# Side-chain replacements in a minibinder against a DUF6428 family protein

The starting design is a 67-residue minibinder that lays four β-strands against a DUF6428 family protein from Rhodobacterales. All structures, and all judgements of whether binding rises, falls or holds, come from computation rather than measurement.

Target sequence: MTDRPATLDAFLTTLRSADPNLPTRFRTPGGDLGAGFHITELKHADIESIDCGGRRSRFREAVVQVLDGRGPRAMPAGKMAAILARSLTEIPGLGDAPFAVECAPANRGLTRYRADVPRIEDGHLVIALSPEHAVCKPMADRAGCAPKTPCCA

Starting design: GRVIRDFEDFLAYVEEFRENNPGYTLESELSDDDFYFASLRDEDDNSRVEIVRFDDDDVEFYDFDRR

Predicted structure:
């Protein structure tokens, strides 16, 4: 992911380099979130997993939850950055974690996305969101996915 | 500290900060609903401070000497 910030701290750094008055926009494959969206929650998850090969691991994730909304005005970049900065101060380790953005567009269940580096387009700071894909952890750790392995089927 | 009831009060607070810390130059300001924000740059080392206020909370300061 050459255009994806690895952590919330890196993402925040890119937000802070932009004009704080620029309106922001989340773009999903199905279309942009509406103006009036808001950040409802930042989560720091401590995850213990066991994969299909029986290997246990423990890792942390951050999730930025965004509610699709209605309204005349998109959140300015400075407000988004301040919300993130406050959250990073209040939850130690949140900024160092890999992160996802989740939202429930079109009244569906929460969908998790990867966020790209924000880009200025037509007077907006656009954050493109791509779907997350399942990863076969035993194969990722061994530099690839064998076709016959159950976790890669 | 100062009671901040609206954006005008917030800007007066920011001006008081600048008067007490003359090395800072105001770069930007914004208001969005009950969110108030000002960004200031230190002329000496090019670091930044953000002064923010969420809702009716106390004013918060964020330093960005690396940003």
């Amino acid at each position: 992911m050459t255009d994806r910030p690895a952590t919330l701290d890196a993402f925040l750094t890119t937000l802070r380099s932009a004009d704080p008055n620029l309106p922001t926009r989340f773009r999903t494959p199905g279309g942009d979130l509406g103006a009036g969206f808001h950040i409802t929650e930042l989560k720091h998850a401590d995850i213990e997993s066991i994969d299909c090969g029986g290997r246990r691991s423990r890792f942390r994730e951050a999730v930025v939850q965004v509610l699709d909304g209605r309204g005349p005005r998109a959140m300015p970049a400075g407000k988004m950055a301040a919300i993130l900065a406050r959250s990073l101060t209040e939850i130690p380790g949140l900024g160092d974690a890999p992160f996802a953005v989740e939202c429930a567009p079109a009244n569906r269940g929460l969908t998790r996305y990867r966020a790209d580096v924000p880009r200025i387009e037509d007077g907006h700071l656009v954050i493109a969101l791509s779907p997350e894909h399942a990863v076969c952890k035993p194969m990722a750790d061994r530099a690839g996915c064998a076709p016959k392995t159950p976790c890669c089927a | 500290g100062r009671v901040i009831r609206d954006f005008e009060d917030f800007l007066a607070y920011v001006e008081e900060f600048r008067e007490n810390n003359p090395g800072y130059t105001l770069e930007s300001e914004l208001s969005d609903d009950d969110f108030y924000f000002a960004s200031l740059r230190d002329e000496d080392d090019n670091s930044r401070v953000e002064i923010v206020r969420f809702d009716d909370d106390d004013v918060e300061f964020y330093d960005f000497d690396r940003r």

The binder's first strand runs along the target's loop residues Pro20, Asn21 and Pro76. Binder residues Phe35, Phe54 and Tyr62 cover a target helix from Gly78 to Arg86. Around this largely nonpolar patch, acidic binder side chains pair with the target's Arg16, Arg73, Lys79 and Arg86. Each step is compared with the working design, the best one so far, which at first is the starting design.

## The face over the target's helix and loops

Step 1 is L30M/F35L/F37H/Y62F. The binder's Leu30 touches the target's Pro20, Asn21 and Pro76, Phe35 covers Gly78, Lys79 and Ala82, Phe37 meets Pro20, and Tyr62 rests on Ala85 and Arg86. Predicted affinity is far lower, and the variant is dropped. No reliable binding arrangement emerges. Disturbing so much nonpolar packing at once is a plausible cause, but no single replacement can be blamed.

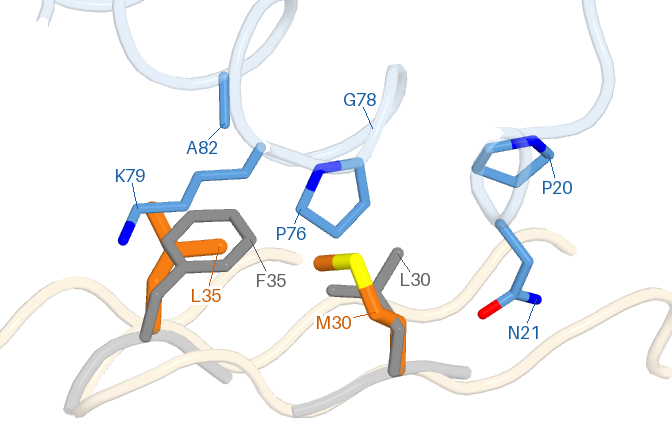
L30M and F35L near the target's Pro20, Pro76, Gly78 and Ala82, with old side chains in gray, new ones in orange and target residues in blue. Throughout, dashed lines are the polar contacts of just the one model drawn; the text goes by what most predictions agree on, which may be fewer bonds.

Step 2, L30A/F35M/F37I/E50T, changes three of the same positions and the binder's Glu50, which forms a salt bridge with the target's Arg16. Again predicted affinity is much lower. The model cannot place the binder with confidence, perhaps because two flat rings, much of a leucine and a charge disappear together.

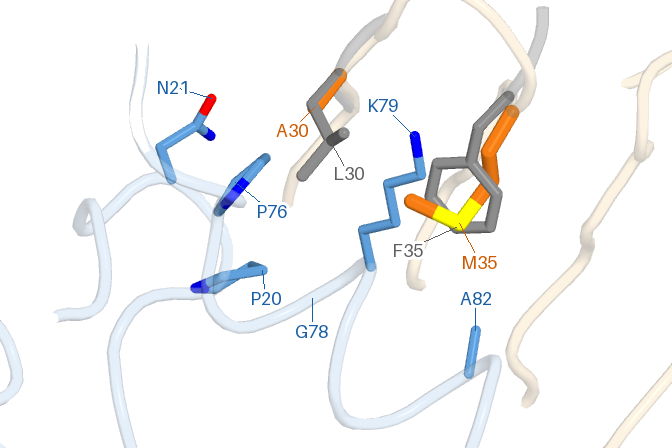
F35M and L30A, superposed on the earlier design's pose, near the target's Pro20, Pro76, Gly78 and Ala82.

Step 3 is S28F/F37M/F54Y/Y62F. The binder's Ser28 and Phe37 lie against the target's Pro20, Phe54 against Ala82, Ile83 and Arg86, and Tyr62 against Ala85 and Arg86. The variant has lower predicted affinity and is set aside. Its Phe28 still meets the target's Pro20, but Met37 shifts to Ala82, Phe62 keeps only Arg86, and Tyr54 merely grazes Arg86. The binder's Glu29 also loses a backbone hydrogen bond to the target's Asn21. Looser coverage of the helix may explain the result, since a hydroxyl at position 54 would sit poorly against nonpolar groups.

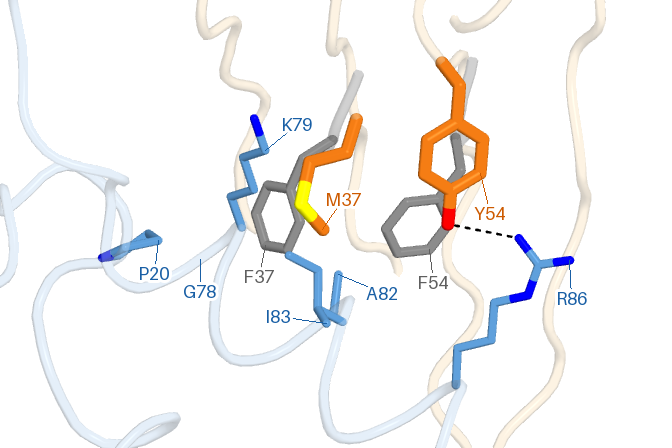
F54Y and F37M beside the target's Pro20, Ala82, Ile83 and Arg86.

Step 4, L30I/E50D/Y62F/F64Y, revisits the binder's Leu30 on the target's loops, Glu50 at Arg16 and Tyr62 on the helix, and adds Phe64, which leans on Arg16. Predicted affinity is higher, so this becomes the working design. Ile30 keeps the target's Pro20 and Pro76 and trades Asn21 for Gly78. The binder's Phe62 and Tyr64 preserve their predecessors' contacts, Val52 now reaches the target's Ala82, and Asp50 has no stable partner. A closer nonpolar fit may be responsible, with the β-branched isoleucine also suiting a strand, but the four effects cannot be separated.

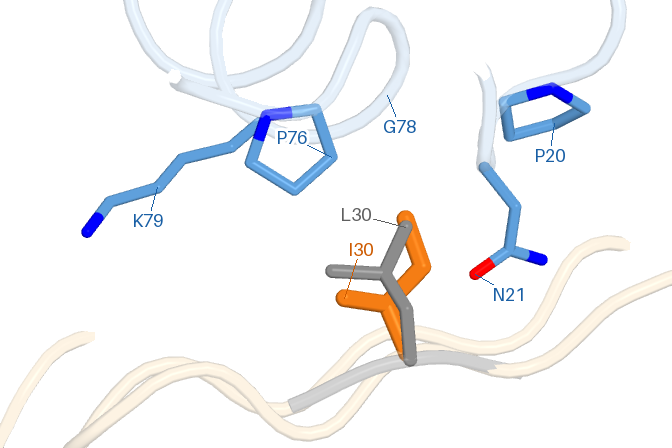
L30I among the target's Pro20, Asn21, Pro76, Gly78 and Lys79.

Step 5 is F35W/F37S/E60P/Y64F. The binder's Phe35 covers the target's Gly78, Lys79 and Ala82, Phe37 now touches Pro20 and Gly78, Glu60 pairs with Arg86, and Tyr64 lies on Arg16. The result is a far lower predicted affinity, with no dependable model of the complex. Tryptophan may crowd the helix, serine may leave a gap, and proline removes both a charge and a backbone NH from a strand.

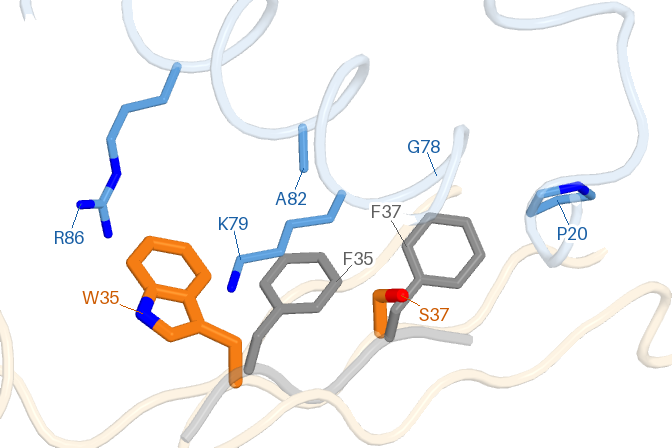
F35W and F37S, superposed on the earlier design's pose, near the target's Pro20, Gly78, Lys79 and Ala82.

Step 6, E29M/F35D/F37W/Y64Q, alters the same three aromatic residues and the binder's Glu29, which has the backbone hydrogen bond to the target's Asn21. Predicted affinity is sharply lower, and the binder's placement is uncertain. One likely contributor is the aspartate at position 35, since burying a charge against glycine and alanine is costly.

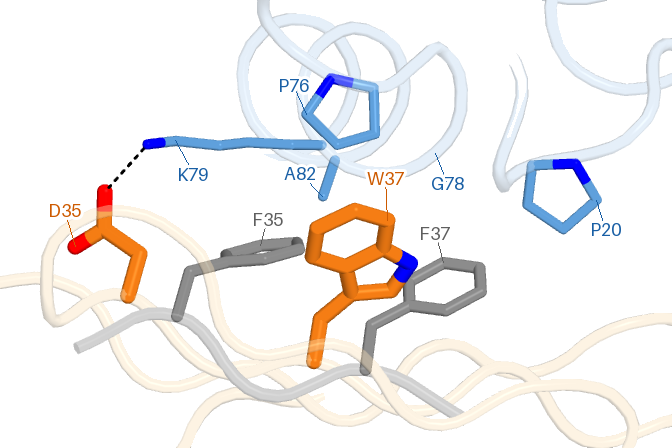
F37W and F35D near the target's Pro20, Pro76, Gly78 and Ala82.

## The polar rim and neighbouring rings

Step 7 is D32E/S39R. The binder's Asp32 forms salt bridges with the target's Arg73 and Lys79 and touches Pro76, while Ser39 has no lasting contact. With this pair predicted affinity is higher, and both replacements are carried forward. Glu32 retains the target's Pro76 and Lys79, and the binder's Asp34 also pairs with Lys79, although the bridges to Arg73 disappear. Arg39 hydrogen-bonds to the backbone of the target's Arg16, despite bringing two positive charges close together. The greater reach of either new side chain could account for the gain.

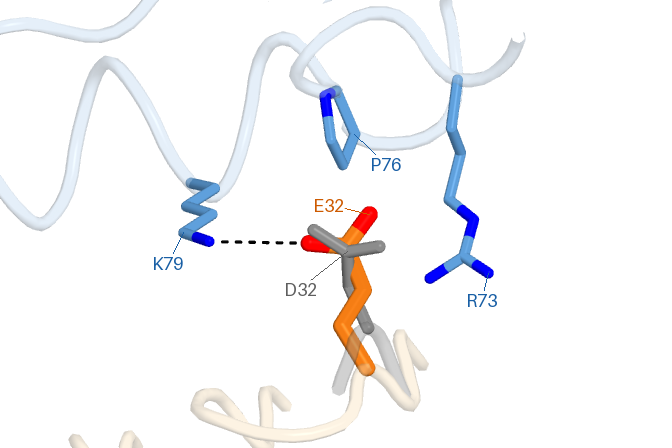
D32E beside the target's Arg73, Pro76 and Lys79.

Step 8 tests E29L alone, at the binder position with the backbone hydrogen bond to the target's Asn21. Predicted affinity is far lower, and the working design stands. No trustworthy pose is found. Leucine has the same backbone atoms as glutamate, so the contacts do not explain the loss directly. The side chain may influence how this strand sits.

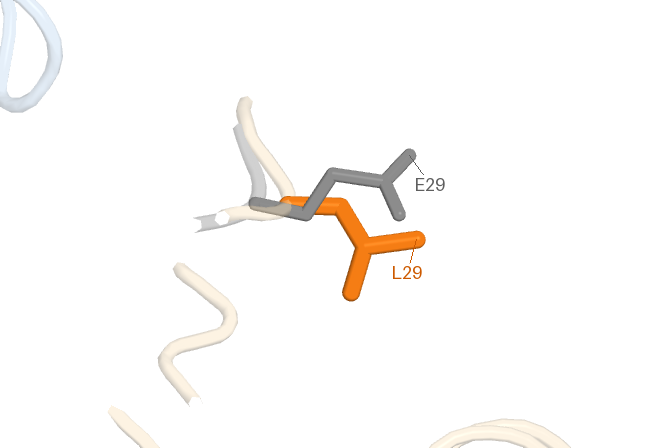
E29L, superposed on the earlier design's pose, with no target residue close enough to be drawn.

Step 9 is D50S/F62Y. In the current working design, the binder's Asp50 does form a salt bridge with the target's Arg16, and Phe62 rests on Ala85 and Arg86. This variant is much lower in predicted affinity. It adopts a different pose, in which Ser50 has no steady partner and Tyr62 meets the target's Asn107. Because the starting design holds the original site with Tyr62, the lost charge or the combination seems a likelier cause than tyrosine alone.

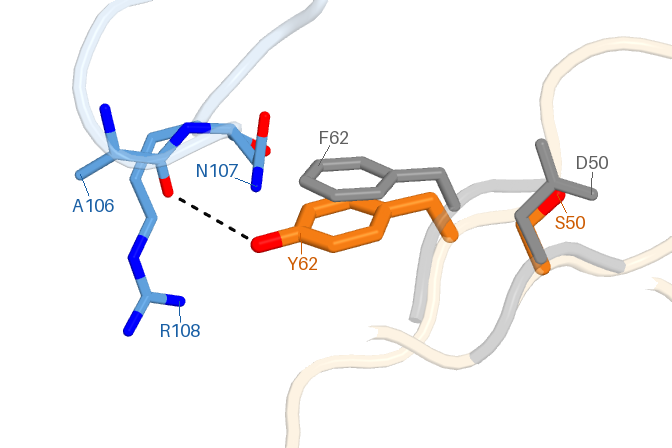
F62Y and D50S near the target's Ala106, Asn107 and Arg108, with the earlier binder superposed on the variant's pose.

Step 10, E32D/F62L, changes the binder's Glu32, which touches the target's Pro76 and Lys79, and Phe62, which covers Ala85 and Arg86. Predicted affinity comes out lower. Asp32 regains the bridge to the target's Arg73, while Leu62 contacts Ala82 and Ala85 but not Arg86. The binder's Asp34 loses the target's Lys79, and Phe35 loses Gly78. A ring may cover the long arginine side chain better than leucine does, although either replacement could be responsible.

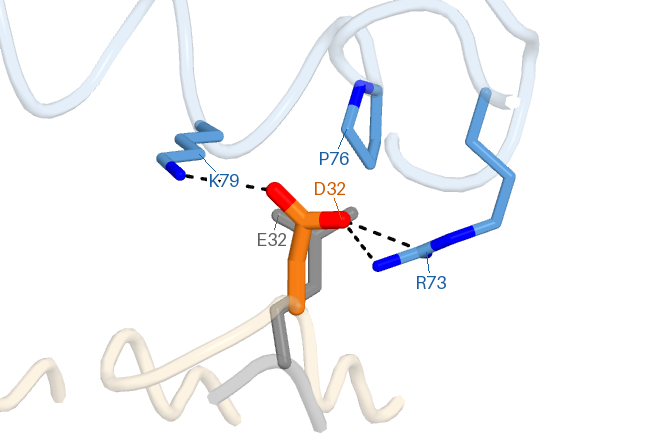
E32D beside the target's Arg73, Pro76 and Lys79.

## The first strand and the binder's helix

Step 11 makes the single replacement S28W, where the binder's serine touches the target's Pro20. Predicted affinity is lower, and serine stays. Trp28 keeps the target's Pro20 and adds Asp19, so more contact does not ensure a better prediction. A bulky ring may fit poorly at this edge of the site.

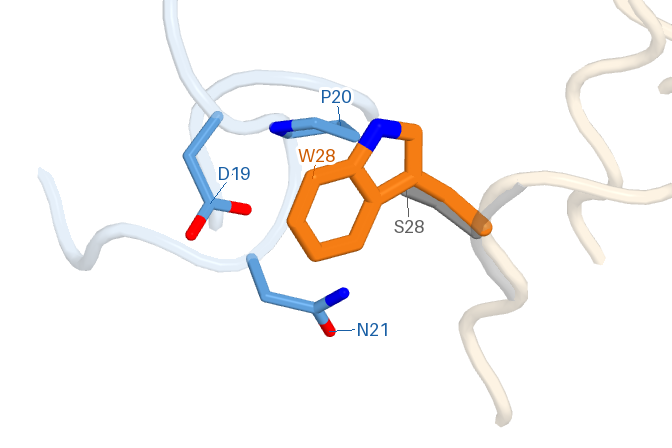
S28W beside the target's Asp19, Pro20 and Asn21.

Step 12 is S28F/F35Q, replacing the binder's serine on the target's Pro20 and its phenylalanine on Gly78, Lys79 and Ala82. The pair gives far lower predicted affinity and no well-defined complex. Phe28 was compatible with a defined pose in step 3, which casts suspicion on the polar glutamine at position 35 without isolating it.

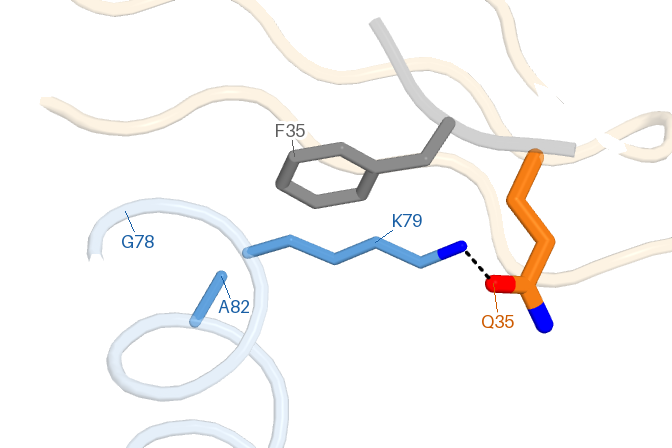
F35Q near the target's Gly78, Lys79 and Ala82.

Step 13 is Y13F, in the binder's first helix, where the tyrosine makes no persistent contact with the target. Predicted affinity is higher, and the variant becomes the working design. Phe13 likewise stays clear of the interface. Around the target's Arg16, the close approach of the binder's like-charged Arg39 disappears, but so do a hydrogen bond from Arg48 and the Asp50 salt bridge. These mixed changes do not explain the gain. Removing the hydroxyl may improve the binder's internal packing.

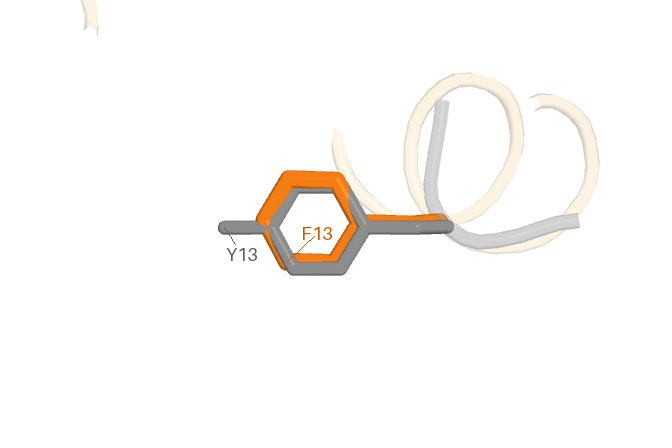
Y13F, with no target residue close enough to be drawn.

Step 14 applies E29L to this new background, in which the binder's Glu29 still has its backbone hydrogen bond to the target's Asn21. As before, predicted affinity is far lower. This time a pose is available: Leu29 only brushes the target's Asn21, the hydrogen bond is gone, and the binder's Phe35 loses Gly78. This supports the inference that the side chain at position 29 helps position the strand.

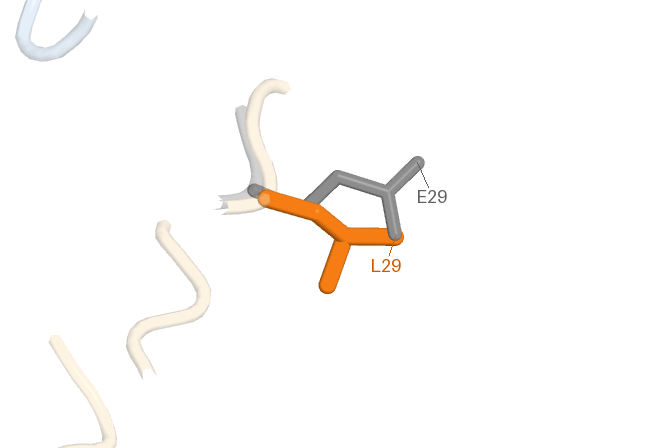
E29L, with no target residue close enough to be drawn.

## Contacts with the target's basic residues

Step 15 is E32N/F35W/R39W/F54D. The binder's Glu32 pairs with the target's Lys79 and touches Pro76, Arg39 meets Pro20 and the Arg16 backbone, and Phe35 and Phe54 cover the helix. Predicted affinity ends up much lower, and the model finds no convincing placement. The lost salt bridge, the two bulky tryptophans and a charge facing the target's Ala82 and Ile83 could all contribute.

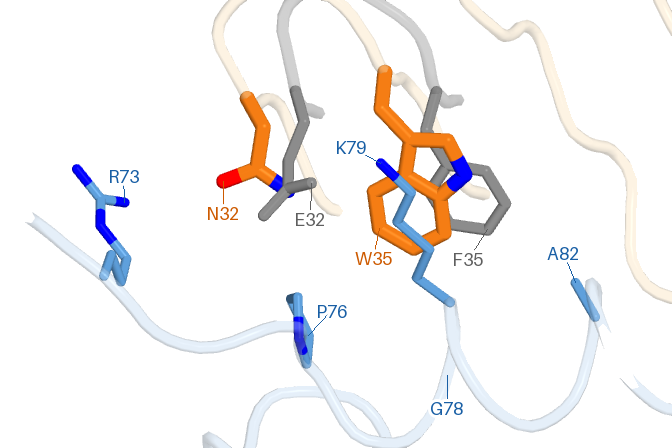
F35W and E32N near the target's Arg73, Pro76, Gly78, Lys79 and Ala82.

Step 16, E60L, replaces the binder's glutamate that forms a salt bridge with the target's Arg86. The leucine variant has lower predicted affinity and is not kept. Leu60 lies against the same arginine, and the binder's Arg48 regains its hydrogen bond to the backbone of the target's Arg16. Neither apparently makes up for the lost charge pairing.

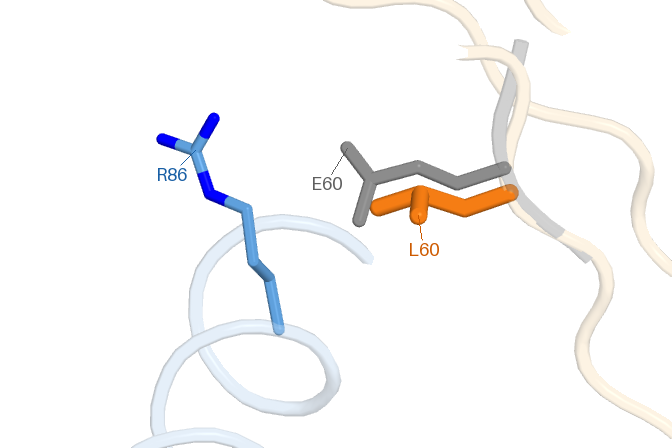
E60L beside the target's Arg86.

Step 17 is S28G/R66L. The binder's Ser28 touches the target's Pro20, while Arg66, in a loop, has no regular contact. Predicted affinity is far lower, so the working design is unchanged. Leu66 reaches the target's Arg16 and Ser17, and the binder's Asp33 pairs with Arg73. However, Gly28 has no stable contact, and Ile30 loses the target's Pro20, Pro76 and Gly78. The first strand appears to lift away, either because glycine loosens it or because the new leucine contact tilts the binder.

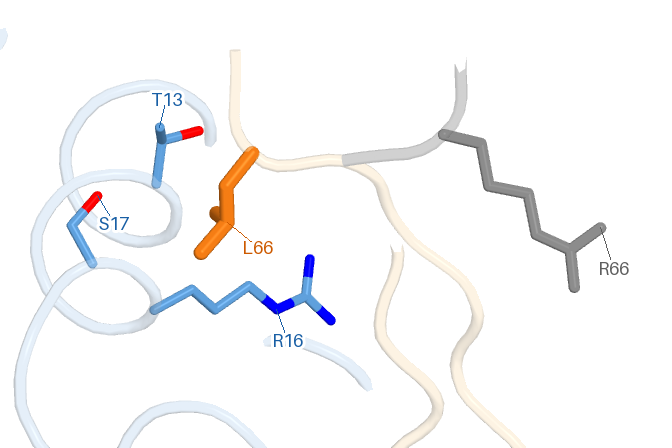
R66L near the target's Thr13, Arg16 and Ser17, with the earlier binder superposed on the variant's pose.

## What the target wants from a binder

The best design overall comes from step 13 and carries Y13F/L30I/D32E/S39R/E50D/Y62F/F64Y. Its predicted affinity is far higher than that of the starting design, and its interface is modelled with confidence.

Final design: GRVIRDFEDFLAFVEEFRENNPGYTLESEISEDDFYFARLRDEDDNSRVDIVRFDDDDVEFFDYDRR

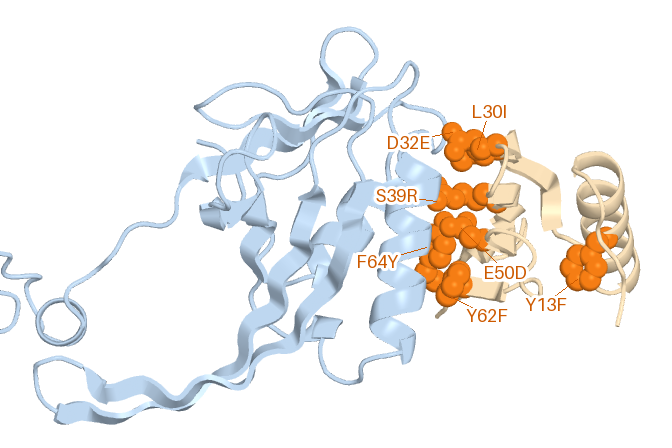
The whole final complex, with the target in pale blue, the binder in pale orange and side chains that differ from the start as orange spheres.

The predictions favor a continuous nonpolar surface over the target's Pro20, Pro76 and the helix from Gly78 to Arg86. The binder supplies it with Ile30, Val52 and phenylalanines at positions 35, 37, 54 and 62. Every variant lacking Phe35 has far lower predicted affinity, although that position never changes alone.

At the rim, the predictions favor acidic binder residues facing basic target residues, with Glu32 at Lys79, and Asp57 and Glu60 at Arg86. Near the target's Arg16, the best design places Arg39 against the backbone and the Tyr64 ring against the residue, and retains Asp50 without a steady contact. Support for Ile30, Glu32, Arg39, Asp50, Phe62 and Tyr64 comes only from grouped replacements.

Single replacements give the clearest guidance, favoring the binder's Ser28, Glu29 and Glu60, and Phe13 away from the interface. The changes to avoid are a bulky ring at position 28, leucine at position 29 or 60 and, less certainly, polar or charged groups in the nonpolar centre.